Designing an antibody Fv against type III pantothenate kinase

The target is type III pantothenate kinase (coaX) from Pseudoalteromonas translucida, an enzyme of coenzyme A biosynthesis. The site of interest is a largely helical patch with neighbouring loops, mixing hydrophobic and polar side chains.

Target sequence: MKLLIDVGNTSLKAKLWQNEQVQACDLNNLPWHAITHVIYACVGRSELLNAILAQAAFNSISCFEAKVTKTLGGLTCAYEHFNNLGIDRWLALIASFTLYPNKACIVVDAGTATTIDVLNCDGQHLGGWILPGLDLMTRSLTQNTQRVFDDENTPFTNQLGINTPNGLKNGALVATIGAINQAKPYLNDKNTQIIFAGGYGSLLQQQFKESIFDPMLVIKGLNYWYELDENSNKL

Starting Fv: VH: EVQLVQSGAEVKKPGSSVKVSCKASGGTFSSYAISWVRQAPGQGLEWMGRIIPIFGTANYAQKFQGRVTITADESTSTAYMELSSLRSEDTAVYYCARDYYDSSGYYLDYWGQGTLVTVSS VL: NFMLTQPHSVSESPGKTVTISCTRSSGSIASNYVQWYQQRPGSAPTTVIYEDNQRPSGVPDRFSGSIDSSSNSASLTISGLKTEDEADYYCQSYDSSNHYVVFGGGTKLTVL

Predicted starting complex, target first:
Amino acid sequence: MKLLIDVGNTSLKAKLWQNEQVQACDLNNLPWHAITHVIYACVGRSELLNAILAQAAFNSISCFEAKVTKTLGGLTCAYEHFNNLGIDRWLALIASFTLYPNKACIVVDAGTATTIDVLNCDGQHLGGWILPGLDLMTRSLTQNTQRVFDDENTPFTNQLGINTPNGLKNGALVATIGAINQAKPYLNDKNTQIIFAGGYGSLLQQQFKESIFDPMLVIKGLNYWYELDENSNKL
Amino acid sequence: EVQLVQSGAEVKKPGSSVKVSCKASGGTFSSYAISWVRQAPGQGLEWMGRIIPIFGTANYAQKFQGRVTITADESTSTAYMELSSLRSEDTAVYYCARDYYDSSGYYLDYWGQGTLVTVSS
Amino acid sequence: NFMLTQPHSVSESPGKTVTISCTRSSGSIASNYVQWYQQRPGSAPTTVIYEDNQRPSGVPDRFSGSIDSSSNSASLTISGLKTEDEADYYCQSYDSSNHYVVFGGGTKLTVL
Repeated sequence: MKLLIDVGNTSLKAKLWQNEQVQACDLNNLPWHAITHVIYACVGRSELLNAILAQAAFNSISCFEAKVTKTLGGLTCAYEHFNNLGIDRWLALIASFTLYPNKACIVVDAGTATTIDVLNCDGQHLGGWILPGLDLMTRSLTQNTQRVFDDENTPFTNQLGINTPNGLKNGALVATIGAINQAKPYLNDKNTQIIFAGGYGSLLQQQFKESIFDPMLVIKGLNYWYELDENSNKL
Repeated sequence: EVQLVQSGAEVKKPGSSVKVSCKASGGTFSSYAISWVRQAPGQGLEWMGRIIPIFGTANYAQKFQGRVTITADESTSTAYMELSSLRSEDTAVYYCARDYYDSSGYYLDYWGQGTLVTVSS
Repeated sequence: NFMLTQPHSVSESPGKTVTISCTRSSGSIASNYVQWYQQRPGSAPTTVIYEDNQRPSGVPDRFSGSIDSSSNSASLTISGLKTEDEADYYCQSYDSSNHYVVFGGGTKLTVL
């Protein structure tokens, strides 16, 4: 089995991969004797990641760090300076390309930031957008204006607000929906798949018929990255 | 800031054991490795071993294999080094250090103040 | 399973440049990162160079590290030598086969 690790700015997510499925794991009780590979992505320093890599080395387990490349297995990165694309965005594209072959995709990761990436049916990444995430949109106004306030019990909806918390929350959601809708004209394919990931991915998915929420999209991307990268290196 | 505070100096007789503590503050104790390094009077640095507390994995230098035991207690953020069957040549200052690993090696970035262990009859 | 060999002592005048060598006995010096530690009498060691040539925050830029694959050695260079640089210096590397930390024998730097 493989150990898949996604290190963000504030947290580390770890999962096992076996039988083409993502499985939960407990870092305090990892089956080191059964782990054959450690595949990871890291956007910063993590003492916990370093401990995991040290343990893997002690057990003679190979470790592989995912990197952005201009091309991978038929997928092409839109960025001229491809190293400037976030690794999490690249992994989400890899997963979408692999899971939905021959489909145009709009890939939305709704975390601390909301990222929107456009992938055509030929595997060409066309580019994308970075927006503040829903919480960051609301905080930017409450922290930088005197009369805008929040109520943490007020939900995000797509309705007009008739009080300040509703106006704030619903405005953030509507702006995000609008940005996603503006991605559609870049694809001339009626068979476009919209894919949501991240903490607000389920909420956004509910706003789009026939869309998919995949909370493990980036983690699956790590596994597919490894499979595609290994095949390229064997040639 | 990571800080490592060690237990006080000890005087021991040959054949006995010593257990030195190393209490960590700052950072997340379970998330980093601790090494033990000793230095005999007028001599160089000698690595004894390491523990990775979250996994309970200890690794010892061959010279100390069978005489050294390194442990950790996550609830108190404390690492321990126990050396048995003490001899006069075990007289040294014993340091703990935070042990940073990457794929190309280990880097000891924070050191404890040292603990003098004297073995005499 | 390798040793790191340093000169026992080096000396130089204030304002001059000194270089301390660290030679690996078997395998390539370039296979694993080399660190350098400074130790004053009665004190714990402190890092002056990590990952071959990187300086921790607070270490003056007159400290530099380098690797020479042809001589299979690492070097610590201290330019603009000051009396406060008088200390023992240790190189350190990693034995990836046995997972050991390996120290050099140490070099006493005297500033005359």

All structures and binding outcomes here are computed, and nothing has been measured. Antibody residues are marked heavy or light and numbered sequentially along each chain. Each variant is built on and compared with the template, meaning the best design so far. At first that is the starting Fv, which has no reliable pose on the target.

Heavy R50V+S103W+L108F is predicted to bind worse than the template. It removes a charge from CDR-H2 and adds two aromatic rings to CDR-H3. Neither design docks convincingly, so contacts cannot explain the decline.

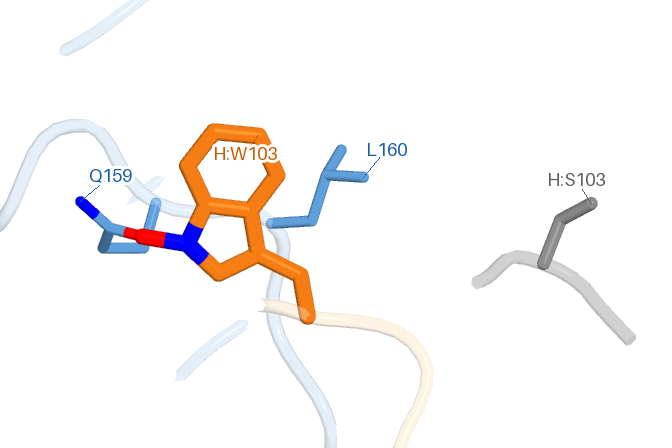
Heavy S103W near target Q159 and L160, with the old binder laid onto the new pose, the old side chain gray, the new one orange and target residues blue. These views use one predicted model apiece and draw its polar contacts as dashes; only those that persist from model to model count as bonds in the text.

Heavy R50V+T57V+A58P is inferior by the score. These mutations make CDR-H2 more hydrophobic, and proline restricts its backbone, but the placement remains too uncertain to interpret.

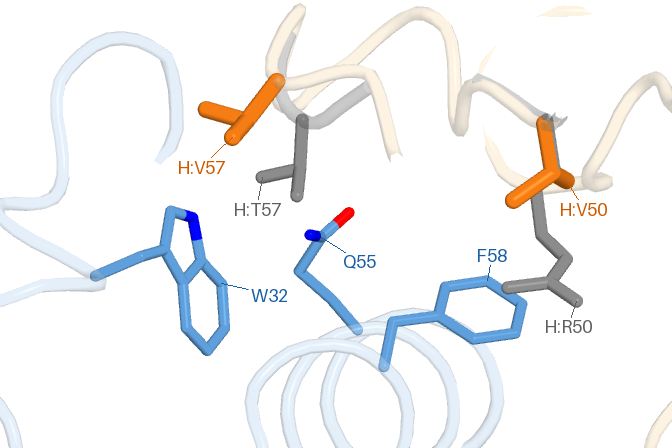
Heavy T57V and R50V with target W32, Q55 and F58, the old binder overlaid on the new pose.

Heavy Y106F is expected to be a weaker binder. It removes only a hydroxyl from a CDR-H3 ring, and without a dependable pose the reason is unknown.

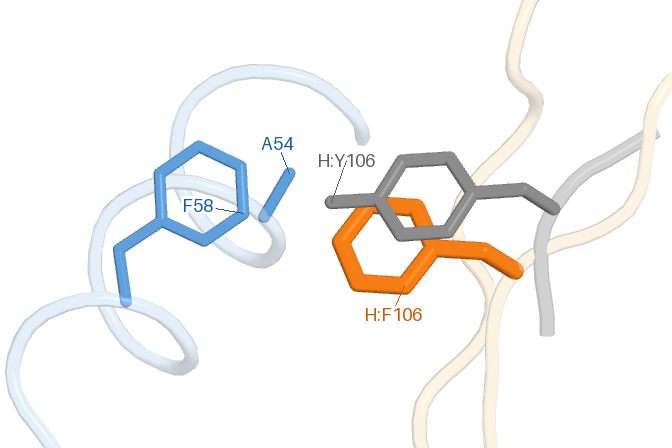
Heavy Y106F beside target A54 and F58.

Heavy S31T+S103R is predicted to bind far better and becomes the template. The Fv now settles into a defined pose. In CDR-H1, heavy T31 rests against target L48 and A51, nonpolar partners that plausibly suit threonine's extra methyl group. In CDR-H3, the long heavy R103 just grazes target Y40. Since the mutations arrive together, neither can take the credit alone.

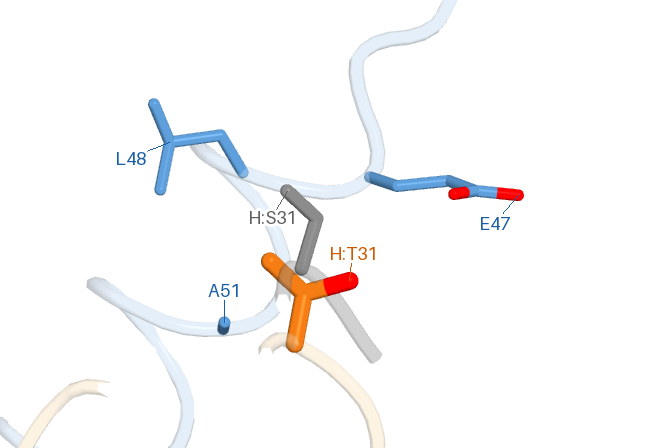
Heavy S31T with target E47, L48 and A51.

Heavy T31S+R50W+R103S is far inferior by the score. It undoes both adopted mutations and puts a bulky indole in place of heavy R50, which lies against target F58 in the template. The defined pose disappears. The reversions could account for that, so tryptophan itself cannot be judged.

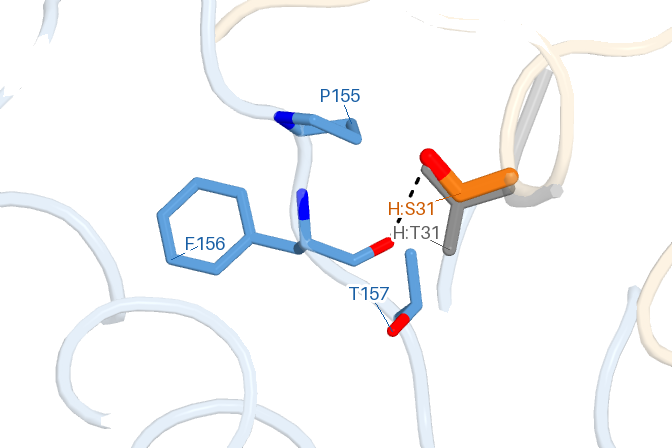
Heavy T31S near target P155, F156 and T157, with the old binder superimposed on the new pose.

Heavy T31S+D99G is predicted to bind about as well as the template, which stays. Heavy S31 keeps target L48 but loses A51, while heavy position 99 has no lasting target contact as either residue. Elsewhere there are trades: heavy I54 gains target L27 and N28, and heavy T57 hydrogen-bonds to target Q55, but heavy Y32 loses its bond to target E47 and some CDR-H2 packing goes. The pose evidently does not require heavy T31 in this background.

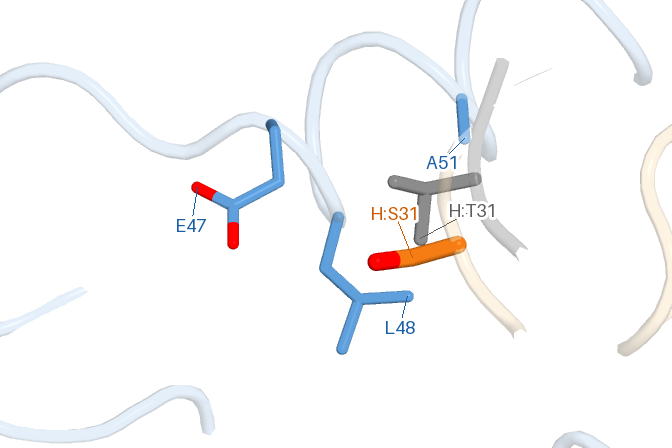
Heavy T31S beside target E47, L48 and A51.

With heavy T31S+R50I+R103S, the Fv is expected to be a far weaker binder. The template's contacts with target L48, A51 and F58 give way to an uncertain placement. Both variants that revert heavy positions 31 and 103 together lose the pose, whereas heavy T31S+D99G keeps it, hinting that heavy R103 helps establish it.

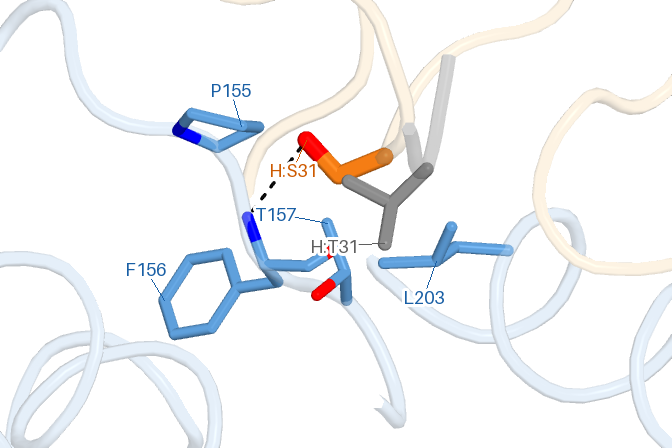
Heavy T31S with target P155, F156, T157 and L203, the old binder laid onto the new pose.

Heavy T31S+R50V+D99S+S104R+L108F is superior by the score and takes over as the template. Heavy V50 meets target F58 as the arginine did, now with a compact, uncharged side chain that may suit the ring. Heavy S31 only brushes target E47 and A51, and the three mutated CDR-H3 positions have no stable target contact before or after.

Unmutated residues also change partners. Heavy F55 gains target L27, heavy Y101 gains target L53, and heavy N59 hydrogen-bonds to the backbone of target F58, although light H99 loses its packing on that residue. Indirect reshaping of the loops is plausible, but no single mutation is isolated. Heavy R50V and L108F both appear in earlier losing variants, so context seems to matter.

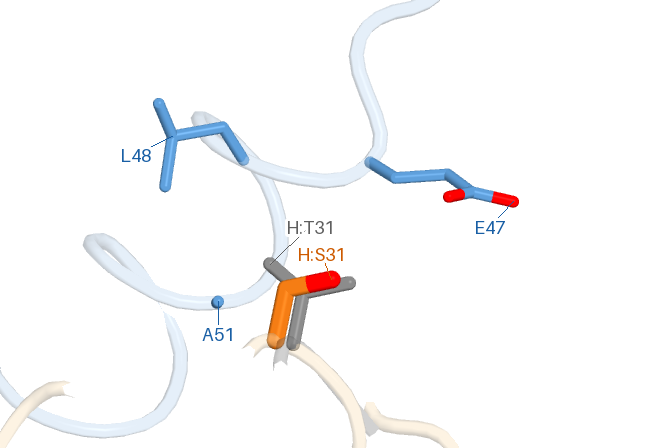
Heavy T31S shown with target E47, L48 and A51.

Heavy D102N+R104S+Y106F is predicted to bind worse. Heavy N102 picks up a glancing contact with target N50, heavy position 104 remains without a steady partner, and heavy F106 sits against target F58 as the tyrosine did. Heavy Y32 loses its hydrogen bond and packing with target E47, and heavy I52 leaves target F58. These losses may outweigh new packing by heavy S31 and I54.

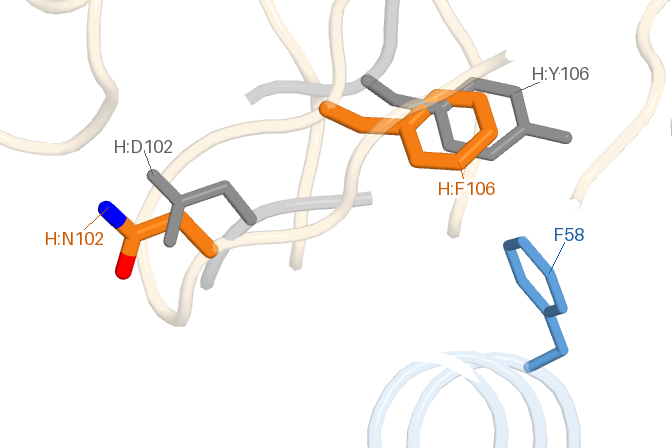
Heavy Y106F and D102N with target F58.

Heavy S99D+R104S is expected to be a much weaker binder. Neither position holds a steady target contact in the template, yet the Fv can no longer be placed reliably. Adding a carboxylate while removing an arginine makes CDR-H3 more negative, which might alter its shape or its approach to acidic target residues.

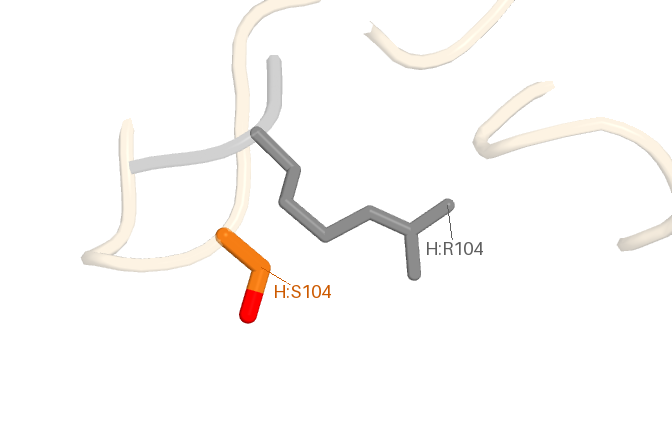
Heavy R104S, with no target residue close enough to draw.

By the score, heavy S99D+R103F is far inferior. In the template, heavy R103 hydrogen-bonds to target Y40 and forms a salt bridge with target E65. Phenylalanine can do neither and leans on target L53 instead. Heavy I54 also loses a backbone hydrogen bond to target N28, and heavy F55 loses target L27 and L30. The missing polar contacts are a tempting explanation, but heavy D99, though it makes no steady contact, is common to this drop and the previous one.

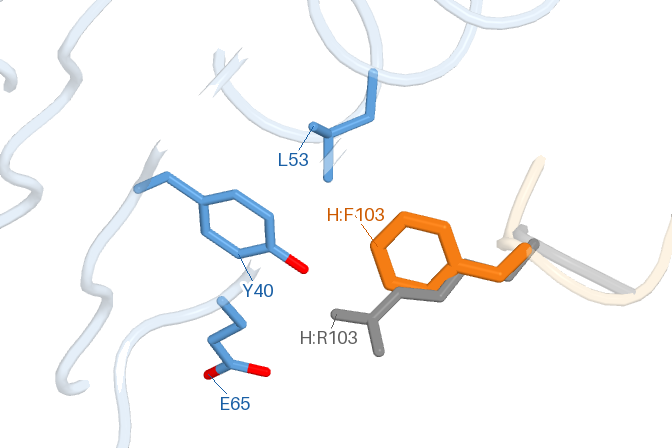
Heavy R103F among target Y40, L53 and E65.

Heavy S30R+S31T+A33V+R104S+Y106F is predicted to bind slightly better and is carried forward as the template. Heavy T31 packs against target E47, L48 and A51, where serine made only faint contact. Heavy V33 reaches target F58, which the shorter alanine did not steadily do, and heavy F106 stays on that ring. Heavy positions 30 and 104 still lack steady partners. The fuller CDR-H1 packing may be partly offset by heavy Y32 losing target E47 and heavy I54 losing its backbone bond to target N28.

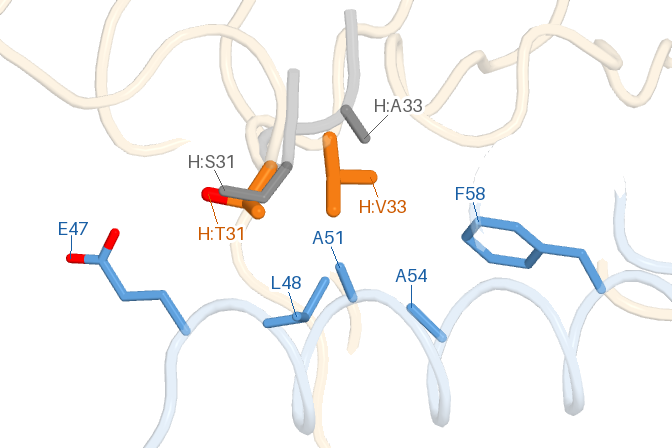
Heavy S31T and A33V with target E47, L48, A51, A54 and F58.

Heavy R30S+T31S is expected to be a weaker binder. Heavy position 30 has no persistent contact either way, while heavy S31 holds target E47 and L48 but lets go of A51. Heavy I52 also loses target A51, and target F58 loses both its packing with heavy V33 and its bond to heavy N59. A new salt bridge from heavy R98 to target E47, and contacts from heavy Y100 to target R45, apparently do not compensate.

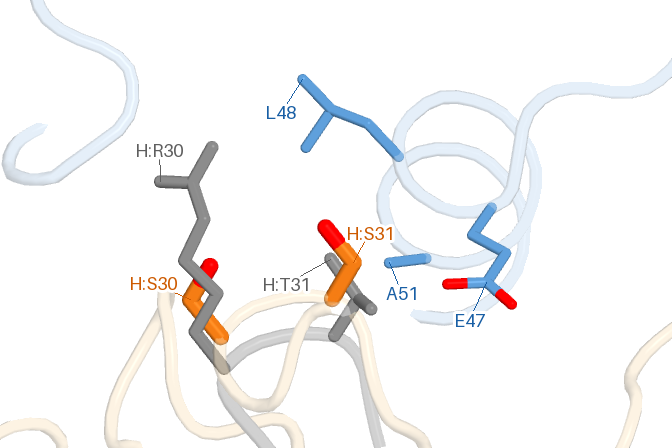
Heavy T31S and R30S with target E47, L48 and A51.

Heavy D102N is about level by the score, so the template is kept. Neither the acid nor the amide steadily engages the target. Heavy R103 gains a salt bridge with target E65 and heavy I54 gains target L27, while heavy I52 loses target F58. The charge at heavy position 102 seems to matter little here.

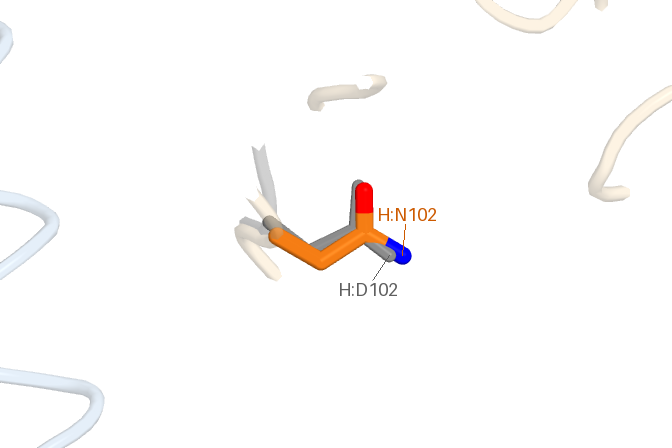
Heavy D102N, with no target residue within drawing range.

The best design overall is the starting Fv with heavy S30R+S31T+A33V+R50V+D99S+S103R+Y106F+L108F and an unchanged light chain. It is predicted to bind far better than the start, with moderate confidence in the modelled interface.

Final Fv: VH: EVQLVQSGAEVKKPGSSVKVSCKASGGTFRTYVISWVRQAPGQGLEWMGVIIPIFGTANYAQKFQGRVTITADESTSTAYMELSSLRSEDTAVYYCARSYYDRSGFYFDYWGQGTLVTVSS VL: NFMLTQPHSVSESPGKTVTISCTRSSGSIASNYVQWYQQRPGSAPTTVIYEDNQRPSGVPDRFSGSIDSSSNSASLTISGLKTEDEADYYCQSYDSSNHYVVFGGGTKLTVL

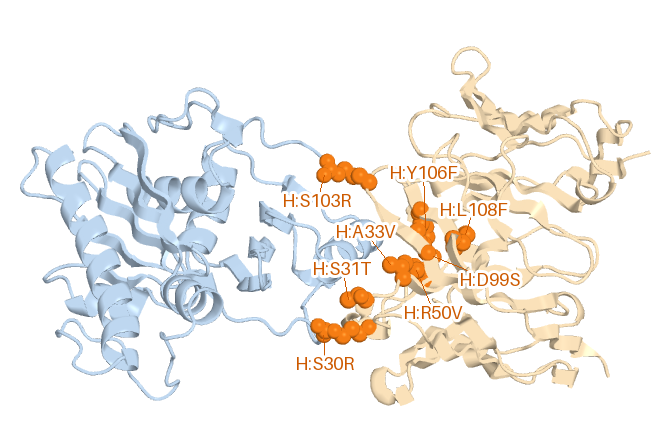
The whole final complex, with the target pale blue, the binder pale orange and side chains that differ from the start as orange spheres.

The predictions favor a hydrophobic cradle around target F58, built from aliphatic heavy V33, V50 and I52 and aromatic heavy F106, with heavy N59 bonding to the target backbone there. Along the helix, they favor a small branched residue, heavy T31, against target E47, L48 and A51, though serine is tolerated in some backgrounds. Aromatic rings cover the neighbouring surface: heavy F55 on target L30, W32, A51, I52 and Q55, and heavy Y101 on target L53, A54 and A57. Light H99 adds hydrogen bonds to target S60 and the backbone of target A57.

The predictions also favor keeping heavy R103 and a small neutral residue at heavy position 99, although neither is among the final design's steady contacts and the evidence comes from combined mutations. They argue against restoring heavy D99, and against trading packing on target A51 and F58 for polar contacts elsewhere.